Researcher: The target is a bacterial IS3 family transposase.

Target sequence: MINFTRKKTSRKKHSAAFKAQVAIEAIKEQETLSELSKRFGVHPQMISTWKREFLSRSPEIFSTKAPDEEDEKRE

Starting binder sequence: SDEKLERILDIALPIAFEEAGRLHKLKKKGLVDVKKVKERVERIILRRAVRIARKKGIEVTEEDIEKVRRFIHNIFSVMVDLIDRAQ

Predicted complex (target, then binder):
Amino acid sequence: MINFTRKKTSRKKHSAAFKAQVAIEAIKEQETLSELSKRFGVHPQMISTWKREFLSRSPEIFSTKAPDEEDEKRE
Amino acid sequence: SDEKLERILDIALPIAFEEAGRLHKLKKKGLVDVKKVKERVERIILRRAVRIARKKGIEVTEEDIEKVRRFIHNIFSVMVDLIDRAQ
Repeated sequence: MINFTRKKTSRKKHSAAFKAQVAIEAIKEQETLSELSKRFGVHPQMISTWKREFLSRSPEIFSTKAPDEEDEKRE
Repeated sequence: SDEKLERILDIALPIAFEEAGRLHKLKKKGLVDVKKVKERVERIILRRAVRIARKKGIEVTEEDIEKVRRFIHNIFSVMVDLIDRAQ
């Protein structure tokens, strides 16, 4: 009965694609956070966090460097 | 199938962001109507994602392609809406 230290495998893992999908559905605002939570099996607080991250930044998705420095590259 | 699909989706996502960034730049220059080119760009994203997945040895089925197409359409439609609303 000691499964707390066995967090192997991907059951608890949320891929970048999954997080993006959930964030996108939240951005659409066609479902409440409670409805999205039931559909995706994710706590509403996590959904709110992923929505905010998608809209403002995602280090692995939007940029590998500081965006202003990269965008300031002349020409 | 589900774990395989997730690997393919993880390949498609950065490609979608790449293409959205390109469209954003073109839209700011007045060079493209992002709504008119959206579906063509979605097909490009899909083809690139499937090509990369196959090069990595992933067996991509017709069912996988349909699910990936739906994922791309769902995400990219929101990205295009955000770009279109941006000044």

Modeller: All structures and changes in binding here are computed predictions, not measurements.

Researcher: What happens with glycine in place of the binder's Glu6 and tryptophan in place of Leu13? Glu6 hydrogen-bonds to target Ser15, and Leu13 rests against target Ala16 and Ala20.

Modeller: The pair is predicted to be severely damaging, so the starting design remains the incumbent. No reliable bound arrangement emerges. Tryptophan may be too bulky for the close approach to those alanines, and glycine may loosen the first helix.

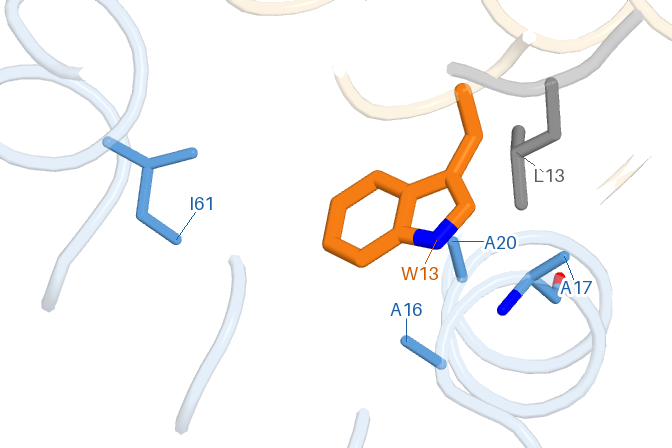
Tryptophan in place of Leu13 near target Ala16, Ala17, Ala20 and Ile61, with the old side chain gray, the new one orange and the target blue. These views use one predicted model apiece and draw its polar contacts as dashes; the description keeps to bonds found in a majority of the models.

Researcher: And histidine in place of Gly21, a first-helix residue with no consistent target contact?

Modeller: The modelled interface improves, and this variant becomes the incumbent. His21 meets target Ile61 and the binder shifts. The ring probably covers a hydrophobic surface that glycine cannot reach.

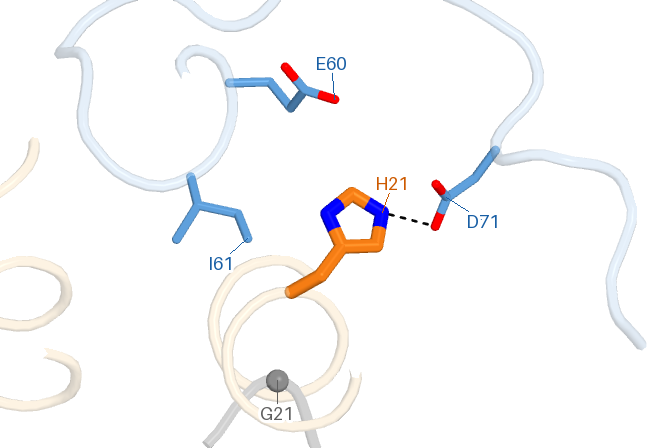
Histidine in place of Gly21, with target Glu60, Ile61 and Asp71.

Researcher: Next come glutamine in place of Glu6, which now lies against target Ser15, and alanine in place of Glu18, which has no regular partner.

Modeller: Predicted binding is weaker, so neither is kept. Gln6 hydrogen-bonds to Ser15, and the binder moves, bringing its His24 against target Pro59 and Glu60 and its Ile83 against Pro59. These added contacts do not explain the decline.

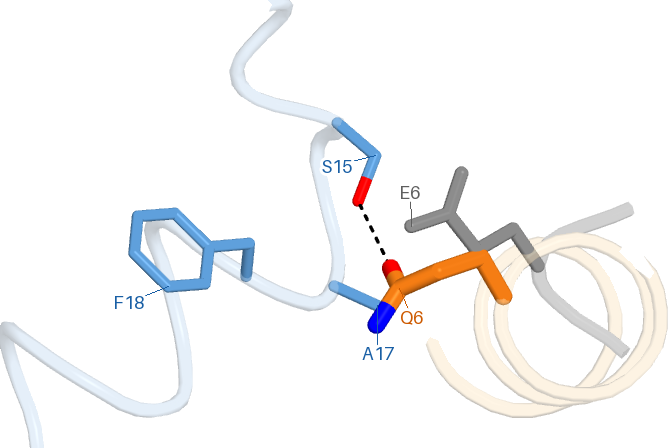
Glutamine in place of Glu6, with target Ser15, Ala17 and Phe18.

Researcher: What about methionine in place of Leu9 and lysine in place of Arg85? Leu9 touches target Ala17, while Arg85, on the third helix, makes no lasting contact.

Modeller: Together they are predicted to be advantageous, and both join the incumbent. Met9 still touches Ala17, Lys85 stays free, and a shift brings binder His24 against target Glu60. The new seating may help, but neither mutation can be credited alone.

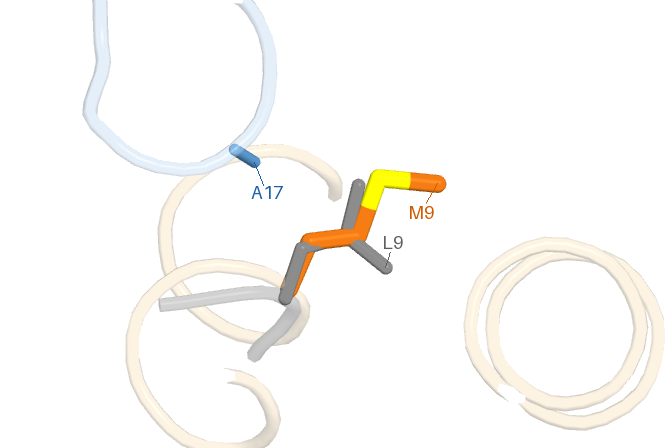
Methionine in place of Leu9, beside target Ala17.

Researcher: Now take leucine in place of Phe17 and isoleucine in place of Val78. Phe17 lies on target Phe54 and Arg57, and Val78 sits among target Ile24, Ile27 and Lys28.

Modeller: The modelled interface deteriorates sharply, and the incumbent stands. The binder cannot be placed with confidence. Losing the broad aromatic ring, crowding the valine's site, or both could be responsible.

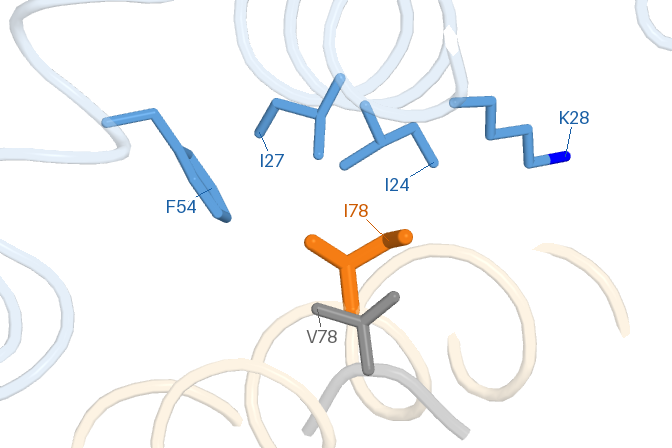
Isoleucine in place of Val78, with target Ile24, Ile27, Lys28 and Phe54.

Researcher: Suppose the acids trade places, with aspartate in place of Glu6 and glutamate in place of Asp10. Glu6 grazes target Ser15, and Asp10 hydrogen-bonds to the backbone of target Ala16 and Ala17.

Modeller: That is predicted to be damaging and is dropped. Asp6 touches Ser15 and forms a salt bridge with target Arg11, but Glu10 bonds only to Ala16. The binder shifts, its His21 leaving target Ile61 and its His24 leaving target Glu60. The shorter Asp10 may better suit the exposed backbone amides at the start of the target's helix.

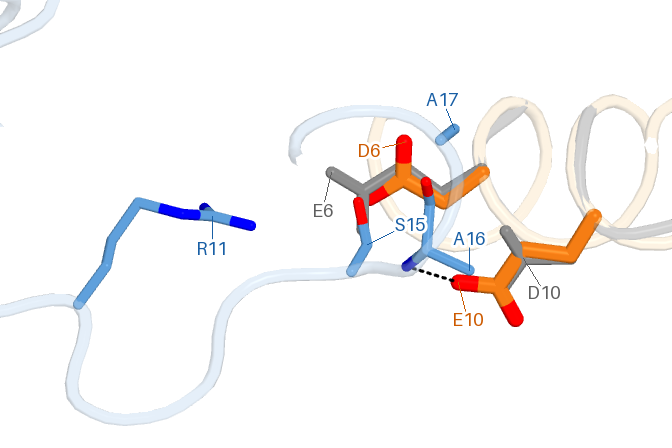
Glutamate in place of Asp10 and aspartate in place of Glu6 near target Arg11, Ser15, Ala16 and Ala17, with the old binder overlaid on the new pose.

Researcher: How does glutamate in place of Gln87 fare? This terminal binder residue has no stable target contact.

Modeller: Predicted binding weakens, so glutamine stays. Glu87 finds no partner either, while the binder shifts and its His24 loses target Glu60. The added charge might act at a distance, but no direct contact explains the result.

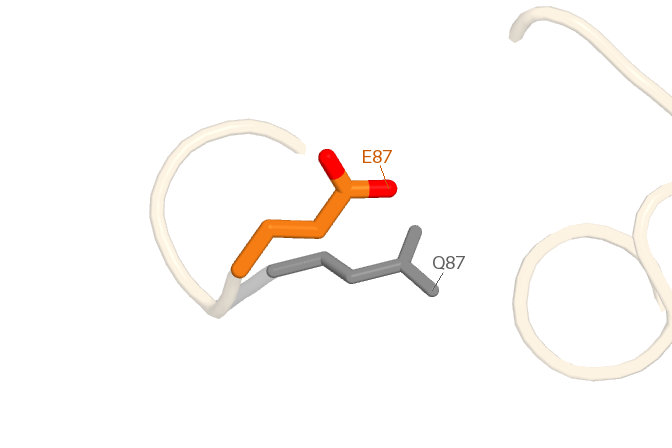
Glutamate in place of Gln87, with the old binder overlaid on the new pose and no target residue near enough to draw.

Researcher: And isoleucine in place of Phe71, whose ring extends from the third helix onto target Ala17 and Gln21?

Modeller: Predicted binding is much weaker, and Phe71 is retained. Ile71 loses Ala17 and only brushes Gln21. The shorter, branched side chain apparently cannot span the surface that the flat ring covers.

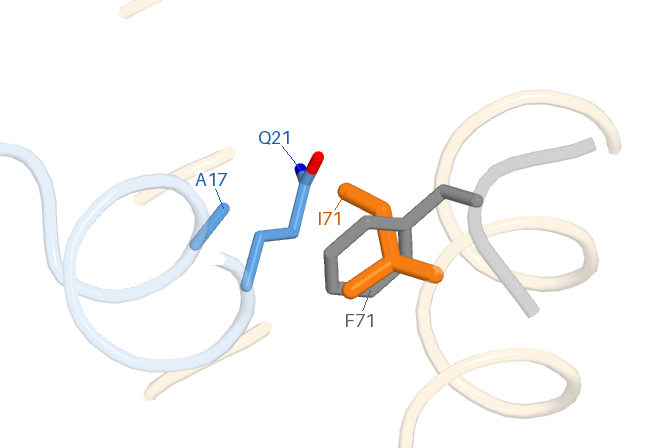
Isoleucine in place of Phe71, with target Ala17 and Gln21.

Researcher: What of methionine in place of Leu13, the residue against target Ala16 and Ala20?

Modeller: This mutation is predicted to be highly damaging and is discarded. Met13 keeps Ala20 but loses Ala16. Hydrophobicity alone seems insufficient: leucine's compact, forked shape probably fits these small alanines better than a flexible chain or a large ring.

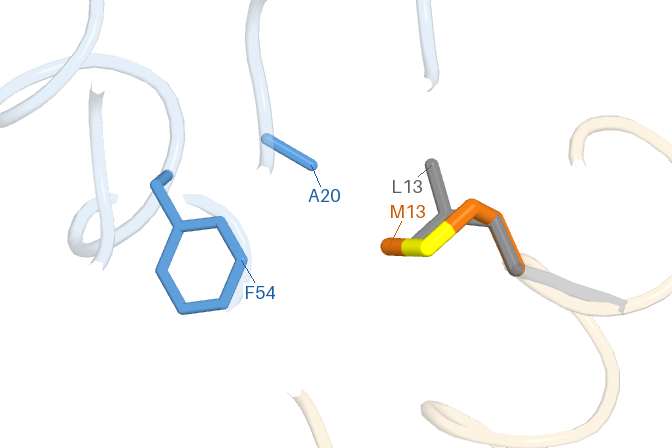
Methionine in place of Leu13 near target Ala20 and Phe54, with the old binder overlaid on the new pose.

Researcher: Consider methionine in place of Phe17, which covers target Phe54 and Arg57, with leucine in place of Val78, which meets target Ile24, Ile27 and Lys28.

Modeller: The modelled interface deteriorates greatly, leaving the incumbent unchanged. Again there is no dependable placement. Both pairs tried here remain hydrophobic, which suggests that shape matters at one or both positions.

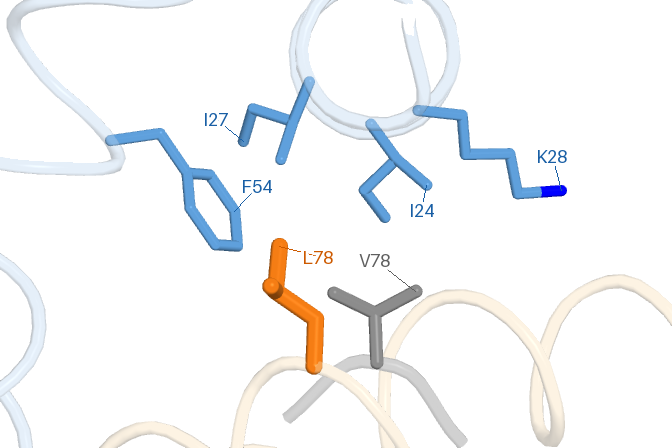
Leucine in place of Val78, with target Ile24, Ile27, Lys28 and Phe54.

Researcher: What about aspartate in place of Glu6 with alanine in place of Pro14? Glu6 skims target Ser15, and Pro14 has no persistent contact.

Modeller: They are predicted to be tolerated, with essentially no change, and are not adopted. Asp6 settles against Ser15, and Ala14 gains no partner. Simply removing proline from this helix seems to offer little.

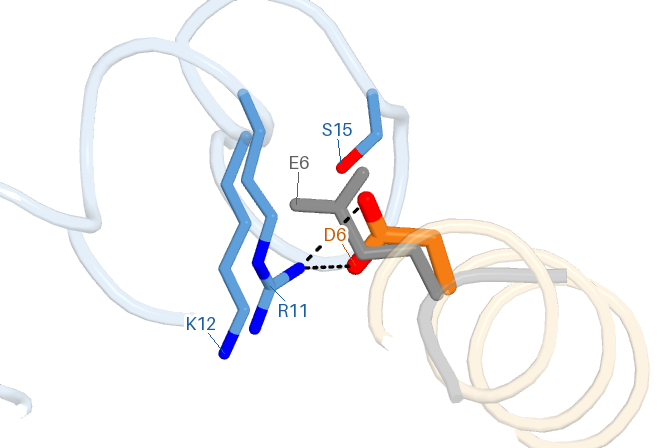
Aspartate in place of Glu6 near target Arg11, Lys12 and Ser15, with the old binder overlaid on the new pose.

Researcher: Then glutamate in place of Asp10 with isoleucine in place of Val78? Asp10 holds the backbone of target Ala16 and Ala17, and Val78 contacts target Ile24, Ile27 and Lys28.

Modeller: Predicted binding is far weaker, and the incumbent holds. No trustworthy complex emerges. Glu10 appears earlier in a milder setback, so crowding at position 78 plausibly contributes, though no variant tests it alone.

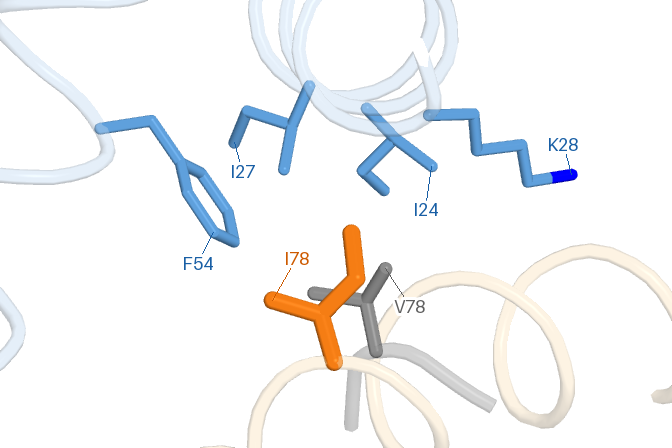
Isoleucine in place of Val78, among target Ile24, Ile27, Lys28 and Phe54.

Researcher: Next are glutamate in place of Pro14, which lacks a partner, and arginine in place of Asn74, which hydrogen-bonds to target Lys28.

Modeller: Predicted binding is stronger, and both are carried forward. Glu14 forms a salt bridge with target Arg57. Arg74 hydrogen-bonds to target Gln21, which binder Ile75 now also touches. These long polar side chains probably secure the edges of the hydrophobic patch, although their separate shares are unknown.

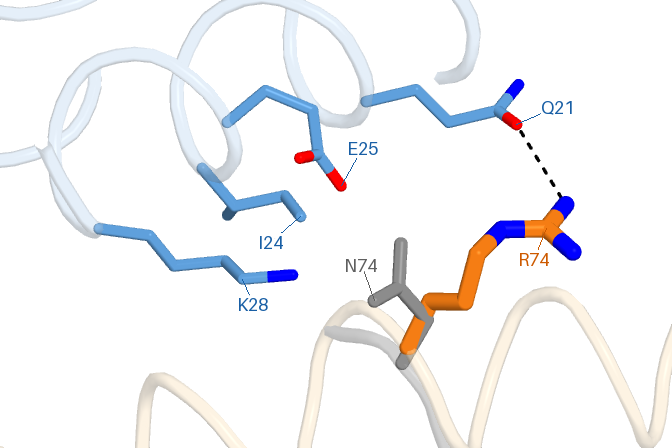
Arginine in place of Asn74, with target Gln21, Ile24, Glu25 and Lys28.

Researcher: And glutamate in place of Met9 with phenylalanine in place of Leu82? Met9 now just brushes target Ala17, and Leu82 leans on target Phe62.

Modeller: The modelled interface deteriorates, so both are set aside. Glu9 still grazes Ala17, and Phe82 adds target Ile27, but binder Phe71 and Ile75 lose target Gln21. The larger ring may disturb the third helix's fit, or a charge may be unwelcome beside Ala17.

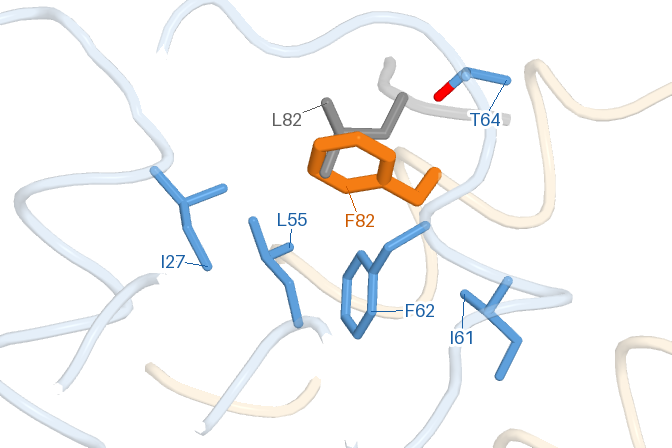
Phenylalanine in place of Leu82, with target Ile27, Leu55, Ile61, Phe62 and Thr64.

Researcher: What follows from leucine in place of both Glu14 and Arg74? They pair with target Arg57 and Gln21, respectively.

Modeller: The variant is predicted to be very damaging and is not kept. Its position on the target is uncertain. Leucine can form neither the salt bridge nor the side-chain hydrogen bond, so losing one or both is a likely cause.

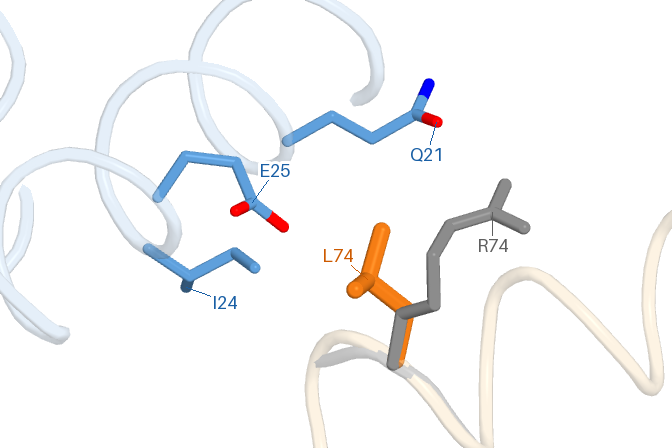
Leucine in place of Arg74 near target Gln21, Ile24 and Glu25, with the variant overlaid on the earlier design's pose.

Researcher: How about lysine in place of Met9 and valine in place of Ile75? Met9 lightly touches target Ala17, while Ile75 contacts target Ala20, Gln21, Ile24 and Phe54.

Modeller: Predicted binding is about the same, so the incumbent stays. Val75 keeps only Ile24 and Phe54, and binder Phe71 and Arg74 lose Gln21. Meanwhile Lys9 rests on Ala17 and binder Glu6 hydrogen-bonds to target Ser15, which may offset those losses.

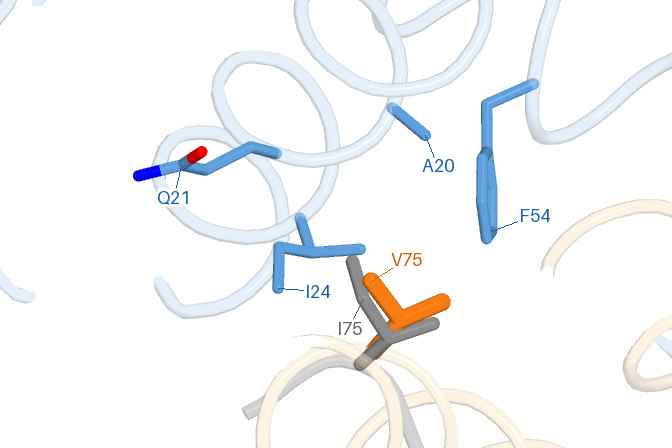
Valine in place of Ile75, with target Ala20, Gln21, Ile24 and Phe54.

Researcher: Which design is best overall?

Modeller: It is the incumbent carrying Met9, Glu14, His21, Arg74 and Lys85. Its interface is confidently modelled, and its predicted binding is far stronger than the starting design's.

Final binder sequence: SDEKLERIMDIALEIAFEEAHRLHKLKKKGLVDVKKVKERVERIILRRAVRIARKKGIEVTEEDIEKVRRFIHRIFSVMVDLIDKAQ

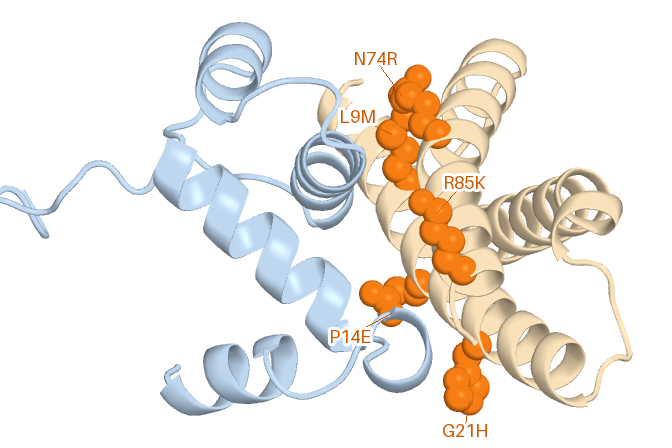
The final complex, with the target pale blue, the binder pale orange and side chains that differ from the start as orange spheres.

Researcher: What does this target want from a binder?

Modeller: The predictions favor a closely fitted hydrophobic face on the binder's first and third helices. The clearest preferences are leucine at 13 against target Ala16 and Ala20, and phenylalanine at 71 across target Ala17 and Gln21. Paired mutations also support phenylalanine at 17 on target Phe54 and a small valine at 78 beside target Ile24 and Ile27. Binder Ile75, Met79, Leu82 and Ile83 complete this face, and histidine at 21 usefully extends it over target Ile61.

Around it, they favor a short acid at 10 for the target backbone at Ala17, and glutamate at 14 together with arginine at 74 for target Arg57 and Gln21. Binder positions 6, 9 and 75 appear to allow some variation. The predictions argue against reshaping the central side chains at 13, 17, 71 and 78, making both 14 and 74 hydrophobic, or adding an acid at 87.